Nanobody variants against the YajC translocase subunit

The target was YajC, a preprotein translocase subunit from a Clostridia bacterium, and the sequence used may represent one domain of it.

Target sequence: MYFTVVRPQQKMRKERQEMLDNLKVGDKIVTIGGIYGKITTLKEDVMQLEVAPNMVLKMQRAAVSFVEVDEKKEKQKEK

Starting nanobody (VHH): QVQLQESGGGLVQAGGSLRLSCAASGRSLSRYPVGWFRQAPGKEREFVAAISSNGGSTYDADSVKGRFAISRDNAKNTVYLQMNSLKPEDTAVYYCAANRFVQLSEPEPHYEYWGQGTQVTVSS

The predicted pose of the binder on its target:
């Protein structure tokens, strides 16, 4: 009984850390504040996020909330 | 674009079982986490269960925990909801939906592609 109530928060933290560790350049994401963008550079603690044509924000890596499913891999050189 | 269709609904006595299927066409469902939702008459649609794209992670709403099991067969492009120990309060239209994000989540706005729904009626 006790482990089922206590464990959900730890599972959510592991899933969030796994998401952050698996980020890659080119990912389309949503930030905690609700901003959509595409990752253009990615370092341990920081990233650059393209939010509009020629508009890039420097953000914390930890600001990523969700990662969009990549529906099109075959056209990754589409410019 | 993923097109989803639920099947397997029907009338069942309390304590019985049903298995719902969610078949996808157009594009493969294998890249998407999938959720099941339900809506009873006069109530808001609620989350039931979700499964990761590879099937490795699932989680269930408290109201169905231990009674319902979500699974998937990516080779058949299909997701399932096994419903056991059914109760009259499980009566609802059940919907499957594909999540636009790679993470499992409950909020409806995260789900982009929806089926038409299948009716489940549990008689006492």
């Amino acid at each position: 009984m006790y482990f089922t109530v206590v464990r959900p928060q730890q599972k959510m933290r592991k899933e969030r850390q796994e998401m952050l560790d698996n980020l890659k350049v080119g990912d389309k994401i949503v930030t905690i504040g609700g901003i959509y963008g595409k990752i253009t550079t990615l370092k341990e603690d920081v990233m650059q996020l393209e939010v509009a044509p020629n508009m890039v924000l420097k953000m914390q890596r930890a600001a990523v909330s969700f990662v969009e499913v990549d529906e099109k891999k075959e056209k990754q050189k589409e410019k | 674009q993923v097109q989803l269709q639920e099947s397997g609904g029907g009338l069942v006595q309390a304590g019985g079982s049903l298995r719902l299927s969610c078949a996808a066409s157009g594009r493969s469902l294998s890249r998407y986490p999938v959720g099941w939702f339900r809506q009873a008459p006069g109530k808001e649609r609620e989350f039931v269960a979700a499964i990761s794209s590879n099937g490795g992670s699932t989680y269930d709403a408290d109201s169905v925990k231990g009674r319902f099991a979500i699974s998937r067969d990516n080779a058949k492009n299909t997701v399932y909801l096994q419903m056991n120990s059914l109760k009259p309060e499980d009566t609802a239209v059940y919907y499957c939906a594909a999540n636009r994000f790679v993470q499992l989540s409950e909020p409806e706005p995260h789900y982009e592609y929806w089926g038409q729904g299948t009716q489940v009626t549990v008689s006492s």

Both chains were numbered sequentially, with no antibody scheme. The site centered on a target strand (Ser65 to Val67), a loop (Glu68 to Asp70) and an acidic helix beginning at Glu71. Strand residues Val30 and Tyr36 lay nearby, as did a helix bearing Lys11 and Glu15. All structures and outcomes here were computed from predictions of the interface, and none was measured.

At the start, the binder's CDR3 ran along the target's strand and loop, with backbone hydrogen bonds from Arg100 and Val102 to target Val69 and Val67, respectively. Binder Phe101, Gln103 and His110 rested against target Phe66, and binder Tyr32 and Tyr113 hydrogen-bonded to target Glu71. Each mutation was made in the binder and compared with the incumbent, the best design up to that point.

1. Phe101Gln, in CDR3, sharply reduced predicted binding. The phenylalanine had nestled against target Val30, Phe66, Val67 and Glu68, whereas the variant could not be docked reliably. A flexible, polar amide was probably a poor substitute for an aromatic ring on this largely nonpolar patch.

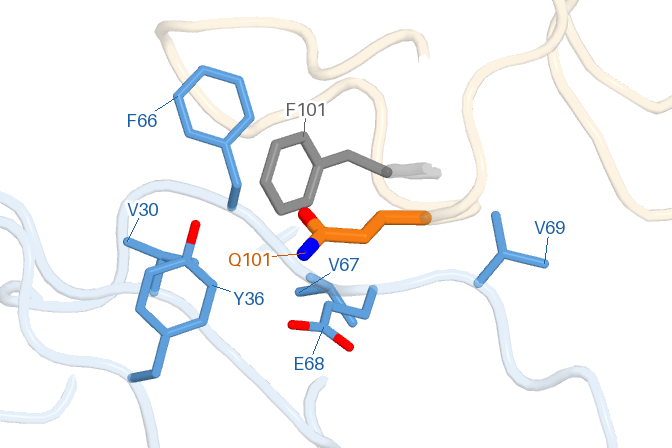
Phe101Gln laid onto the earlier pose near target Val30, Phe66, Val67 and Glu68, with the old side chain gray, the new one orange and target residues blue. Dashes in these pictures mark polar contacts in a single prediction; the text follows the consensus of the predictions, so the two can differ.

2. Arg27Glu, in CDR1, underperformed in silico. The arginine had only grazed target Glu71, yet with glutamate the placement of the binder became uncertain. Repulsion between the new carboxylate and the target's acidic helix was a plausible cause.

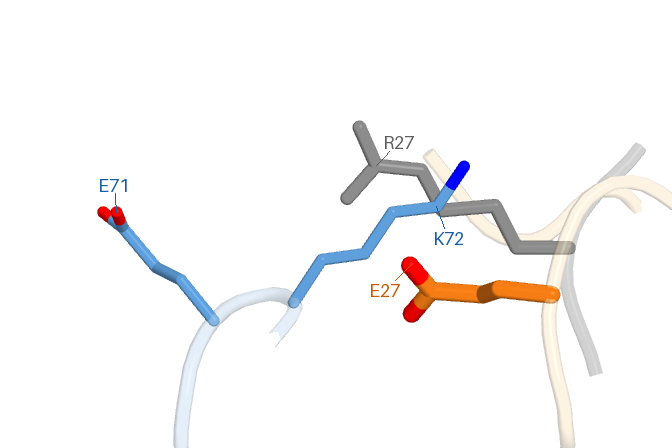
Arg27Glu beside target Glu71 and Lys72.

3. Phe101Leu had a strongly negative predicted effect. No dependable complex emerged to replace the ring's contacts with target Val30 and Phe66 through Glu68. Since leucine is also hydrophobic, the patch seemed to need the size or flat face of phenylalanine as well.

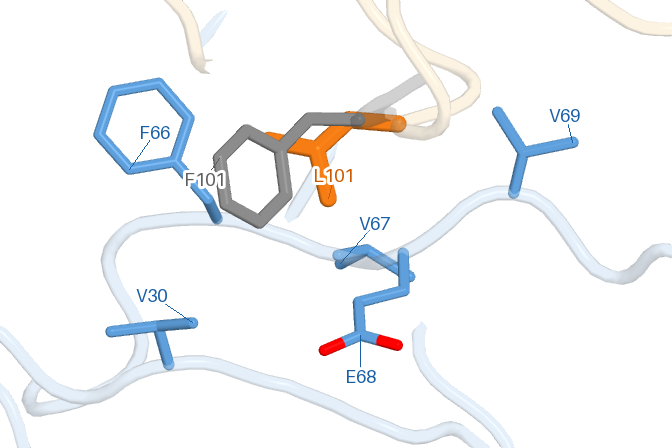
Phe101Leu superimposed on the earlier pose, with target Val30 and Phe66 through Val69.

4. With Asn99Leu, in CDR3, predicted binding was greatly reduced. The asparagine had made only marginal contact with target Val69, too little to explain why the variant lacked a credible binding pose. It may have supported the shape of CDR3 from within the binder.

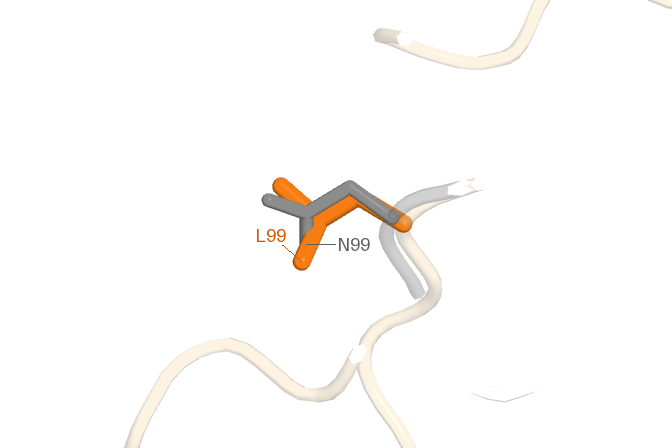
Asn99Leu laid onto the earlier pose, with no target residue close enough to draw.

5. Phe101Gly underperformed by a wide margin in silico. The side chain that had covered target Val30 and Phe66 was gone, and the binder found no well-defined position. Glycine presumably left the patch bare and may also have loosened the loop.

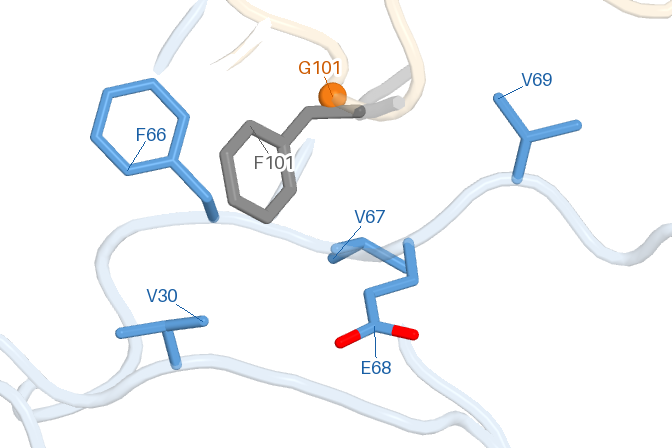
Phe101Gly placed on the earlier pose, near target Val30 and Phe66 through Val69.

6. For Tyr32Ala, in CDR1, the predicted effect was strongly negative. The tyrosine had leaned on target Val69 and Glu71 and hydrogen-bonded to the latter, while the alanine variant gave no trustworthy complex. A methyl group was likely too short for the packing and could not supply the hydrogen bond.

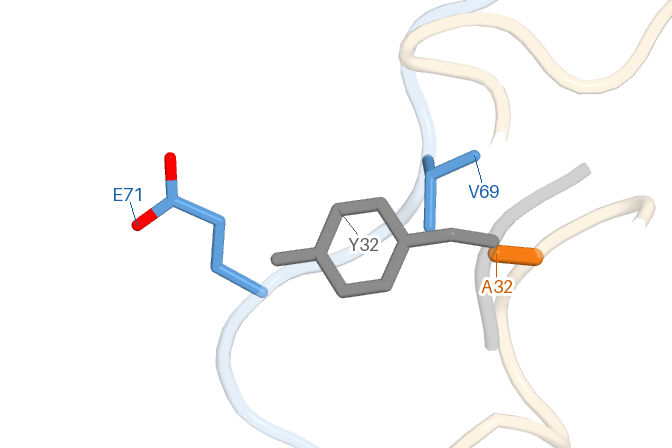
Tyr32Ala with target Val69 and Glu71.

7. Tyr32Trp also greatly reduced predicted binding. The variant could not be placed with confidence, so an aromatic ring alone did not preserve the contacts with target Val69 and Glu71. The indole is bulkier than tyrosine's ring, and its NH may have been badly positioned to replace the hydroxyl.

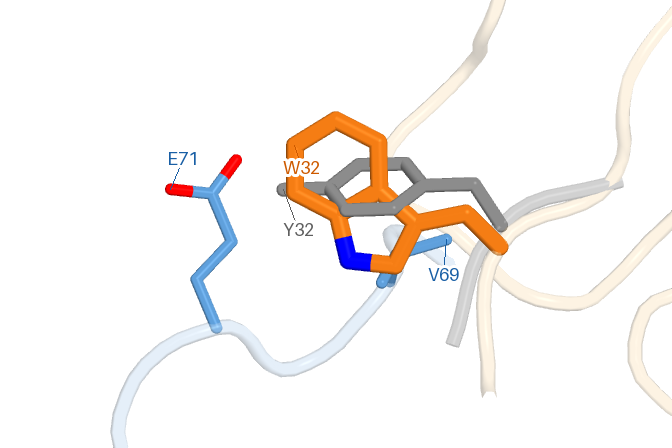
Tyr32Trp overlaid on the earlier pose beside target Val69 and Glu71.

8. Arg100His, in CDR3, heavily underperformed in silico and left the binding mode unresolved. The arginine had engaged target Val69 through a backbone hydrogen bond, which histidine could in principle also form, so that contact did not explain the result. Loss of positive charge near the acidic loop may have contributed.

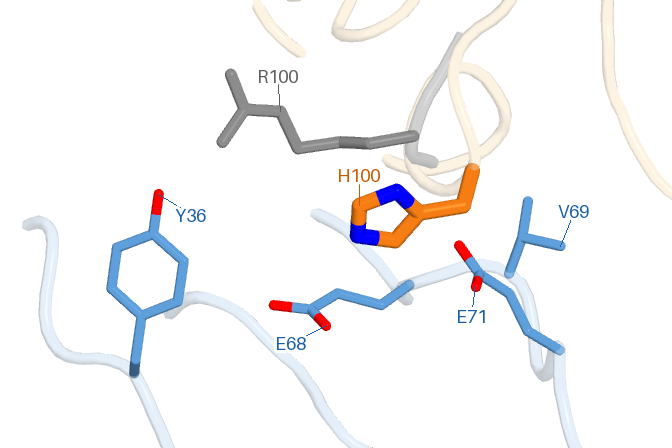
Arg100His laid onto the earlier pose, with target Tyr36, Glu68, Val69 and Glu71.

9. Phe101Thr brought a large reduction in predicted binding, and no reliable pose. Small, branched and partly polar, threonine probably could not span the target surface from Val30 to Glu68 as the ring had. The starting design remained the incumbent.

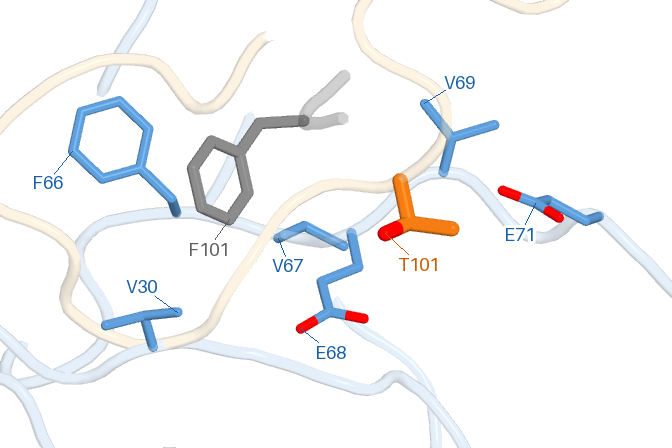
Phe101Thr superimposed on the earlier pose near target Val30, Phe66, Val67 and Glu68.

10. Tyr32Arg improved predicted binding. Arginine kept the contact with target Val69 and replaced tyrosine's hydrogen bond to Glu71 with a salt bridge, suggesting that a long stem with a charged tip suited this spot. Elsewhere, binder Gln103 lost its hydrogen bond to the backbone of target Ser65, and binder Glu112 no longer sat close to the like charge of Glu71, which may have helped. This variant became the incumbent.

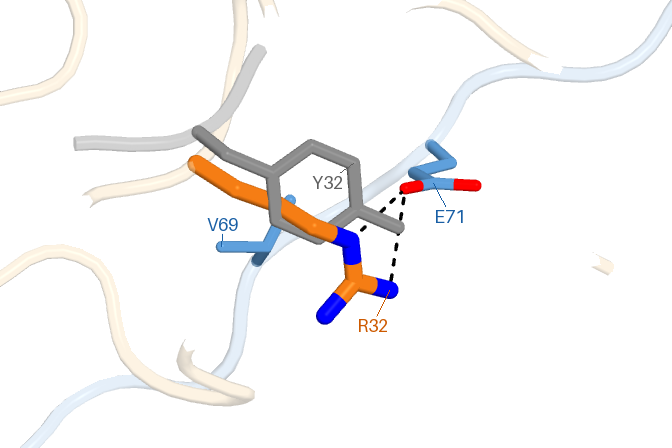
Tyr32Arg beside target Val69 and Glu71.

11. The predicted effect of Arg100Ser was negative. Serine retained the backbone hydrogen bond to target Val69, so the contacts offered no direct explanation. Together with the histidine result, this suggested that arginine's length or charge mattered next to the acidic loop.

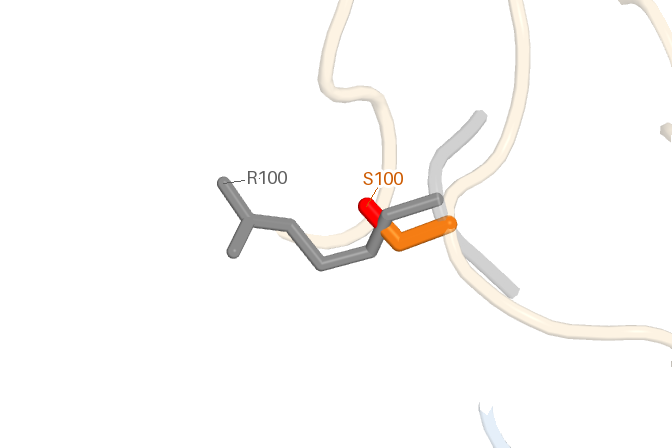
Arg100Ser, with no target residue near enough to be drawn.

12. Phe101Ile fell far short of the incumbent in silico. The ring's fit against target Val30 and Phe66 through Glu68 gave way to an uncertain pose. As with leucine, a branched aliphatic group seemed unable to stand in for a flat aromatic one.

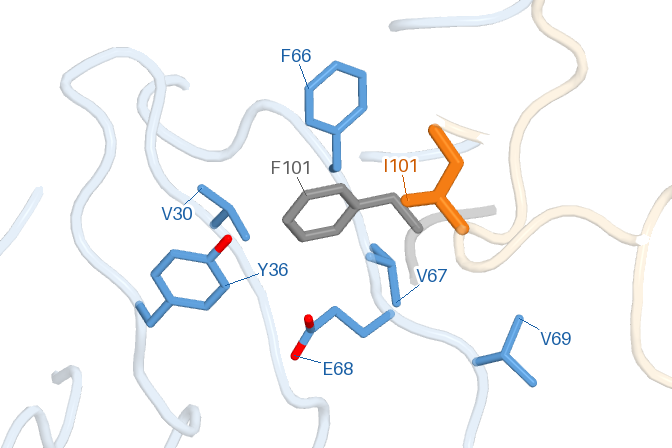
Phe101Ile with target Val30, Tyr36 and Phe66 through Val69.

13. Val102Tyr, in CDR3, outperformed the incumbent in silico. Tyrosine preserved valine's backbone hydrogen bond to target Val67 and its packing against Val67 and Val69. It also reached Glu68 and hydrogen-bonded to the backbone of Asp70. The larger, polar-tipped side chain apparently made fuller use of the target's loop, and the mutation was carried forward with Tyr32Arg.

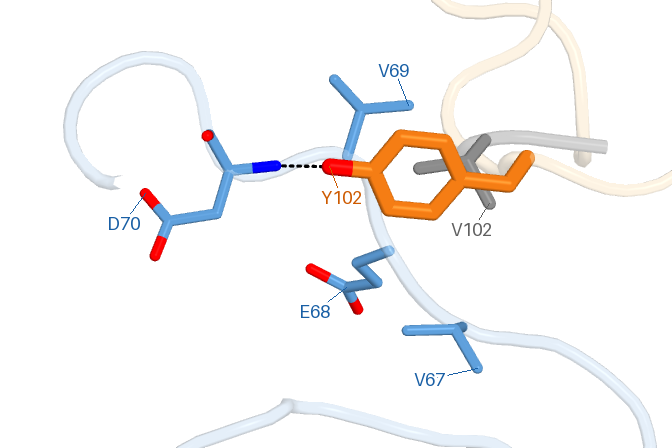
Val102Tyr alongside target Val67, Glu68, Val69 and Asp70.

14. Predicted binding was severely reduced by Phe101Lys. No convincing complex formed once the ring was removed from target Val30, Phe66, Val67 and Glu68. Despite the acidic residues nearby, a flexible, positively charged chain apparently could not make up for the lost aromatic packing.

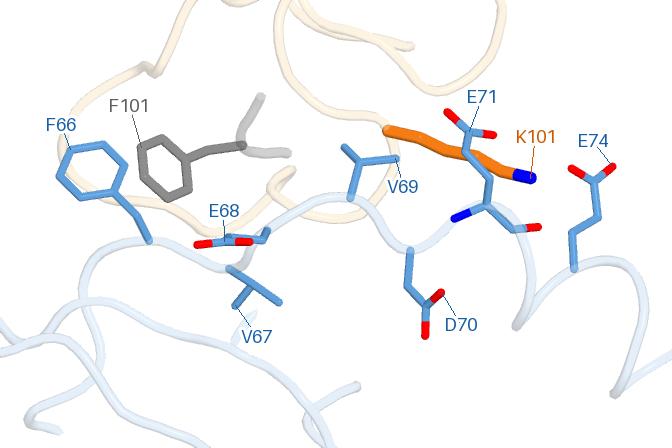
Lys substituted for Phe101 and laid onto the earlier pose, near target Phe66 through Glu71 and Glu74.

15. Arg27Phe left predicted binding essentially unchanged. In the incumbent, the arginine lay against target Glu71 and formed a salt bridge with it, while phenylalanine made no persistent contact with the target. That bridge therefore seemed dispensable, perhaps because binder Arg32 already paired with Glu71. The mutation was not kept.

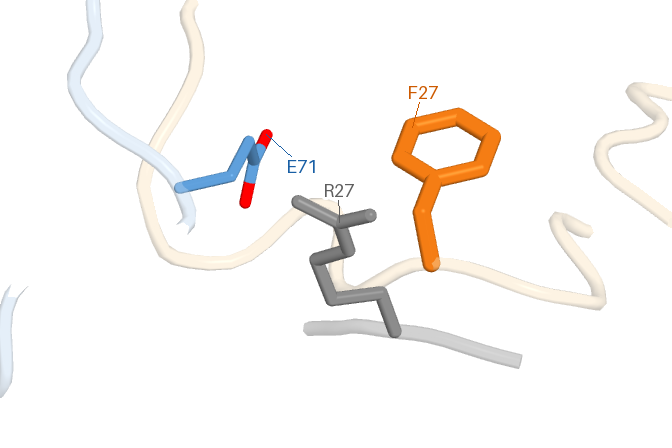
Arg27Phe near target Glu71.

16. Arg32Met had a large negative predicted effect. Arginine had combined packing against target Val69 with a salt bridge to Glu71, and the methionine variant had no dependable pose. Methionine is long and flexible but donates no hydrogen bond, which pointed to a need for a well-placed polar partner for Glu71, as both tyrosine and arginine had provided.

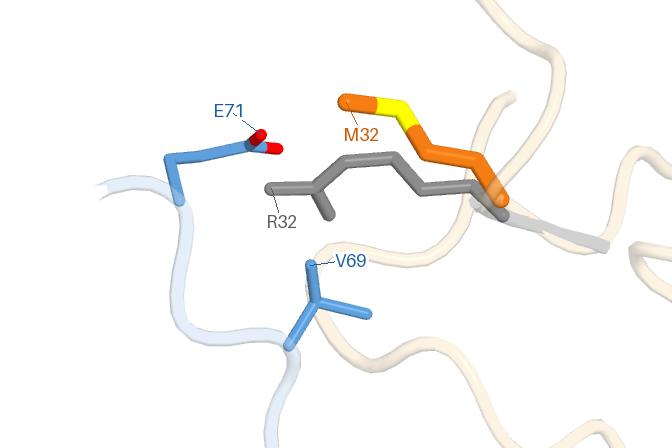
Arg32Met with target Val69 and Glu71.

17. Arg27Lys performed about as well as the incumbent in silico. Lysine only brushed target Glu71, giving up the salt bridge, while a hydrogen bond appeared between binder Ser57 in CDR2 and target Lys11. Position 27 thus seemed to accept positive or neutral residues, with only the acidic substitution penalized. Arg27 was retained.

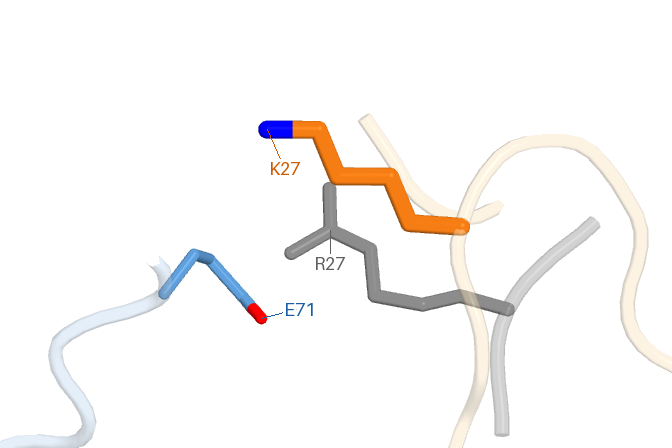
Arg27Lys near target Glu71.

18. With Arg31Tyr, in CDR1, predicted binding was improved. The arginine had rested on target Glu74 and formed a salt bridge with it, and tyrosine kept only the packing. However, binder Tyr102 now also lay against Glu74 and hydrogen-bonded to it. The gain may therefore have been indirect, with the departing arginine freeing Glu74 for another partner. This variant became the incumbent.

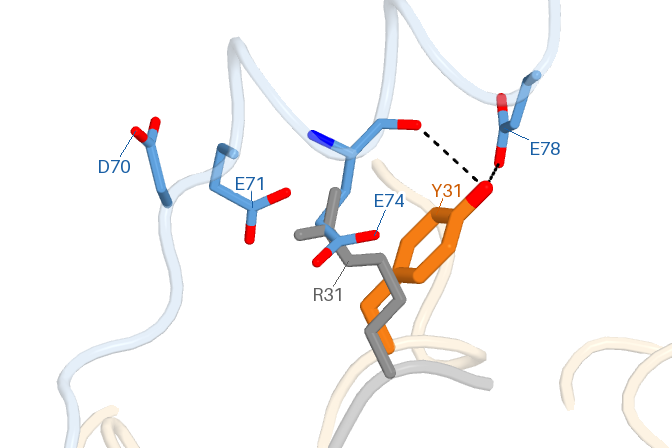
Arg31Tyr with target Asp70, Glu71, Glu74 and Glu78.

19. Tyr102Arg reduced predicted binding. Arginine kept the backbone hydrogen bond to target Val67 and the packing against Val67 and Val69, and added a salt bridge to target Asp27. It gave up tyrosine's contact with Glu68, the hydrogen bond to the Asp70 backbone and both interactions with Glu74. The backbone of binder Gly56 also lost its hydrogen bond to target Lys11. The new charge pair apparently did not repay these losses, and Tyr102 stayed.

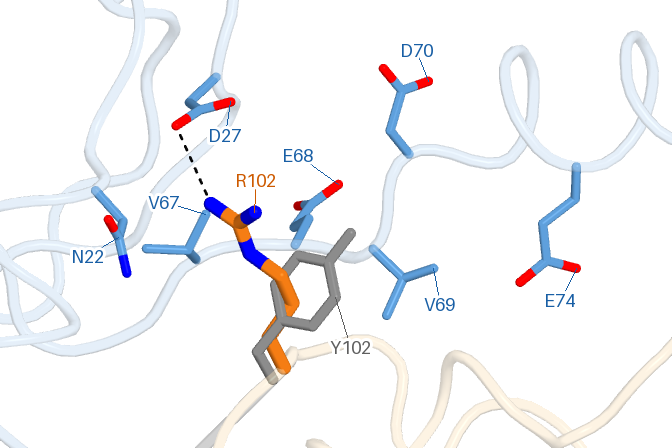
Tyr102Arg with target Asp27, Val67 through Asp70, and Glu74.

The best design was the variant from trial 18, Arg31Tyr + Tyr32Arg + Val102Tyr. It far outperformed the starting nanobody in silico, and its interface was predicted with confidence.

Final sequence: QVQLQESGGGLVQAGGSLRLSCAASGRSLSYRPVGWFRQAPGKEREFVAAISSNGGSTYDADSVKGRFAISRDNAKNTVYLQMNSLKPEDTAVYYCAANRFYQLSEPEPHYEYWGQGTQVTVSS

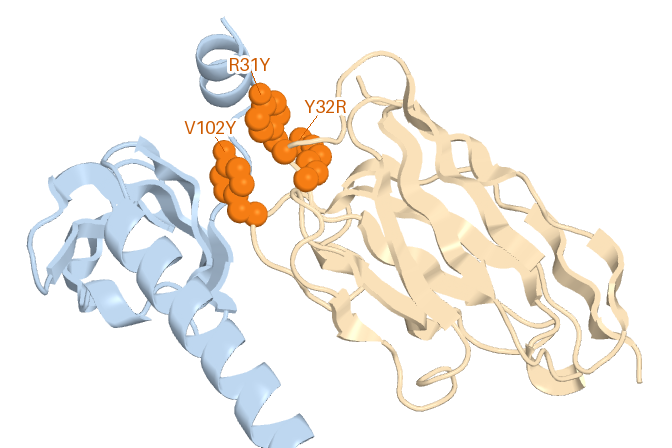
The whole final complex, with the target pale blue, the binder pale orange and the side chains that differ from the start as orange spheres.

For this target, the predictions favored a CDR3 lying along the exposed strand and loop, with backbone hydrogen bonds from binder positions 100 and 102 to target Val69 and Val67. Position 101 called for phenylalanine over target Val30 and Phe66. Every replacement was strongly disfavored, although no other aromatic residue was tried. Position 102 did best with tyrosine, which covered the loop and hydrogen-bonded to the Asp70 backbone and to Glu74. Arginine was preferred at position 100, where it formed a salt bridge with target Glu68 in the final model.

In CDR1, the predictions favored a residue at position 32 that could both lie against target Val69 and bond to Glu71, with arginine ahead of tyrosine. At position 31, tyrosine against target Glu74 was preferred to arginine. Binder Gln103, Ser105 and His110 surrounded target Phe66, and Gly56 and Ser57 in CDR2 reached the helix bearing Lys11 and Glu15, but these positions were not varied.

The predictions argued against non-aromatic residues at 101, alanine, methionine or tryptophan at 32, histidine or serine at 100, leucine at 99, and glutamate at the otherwise tolerant position 27. Although the site was acidic, positive charge was favored only at particular positions, and at 31 and 102 tyrosine was modelled to do better than an arginine that formed a salt bridge.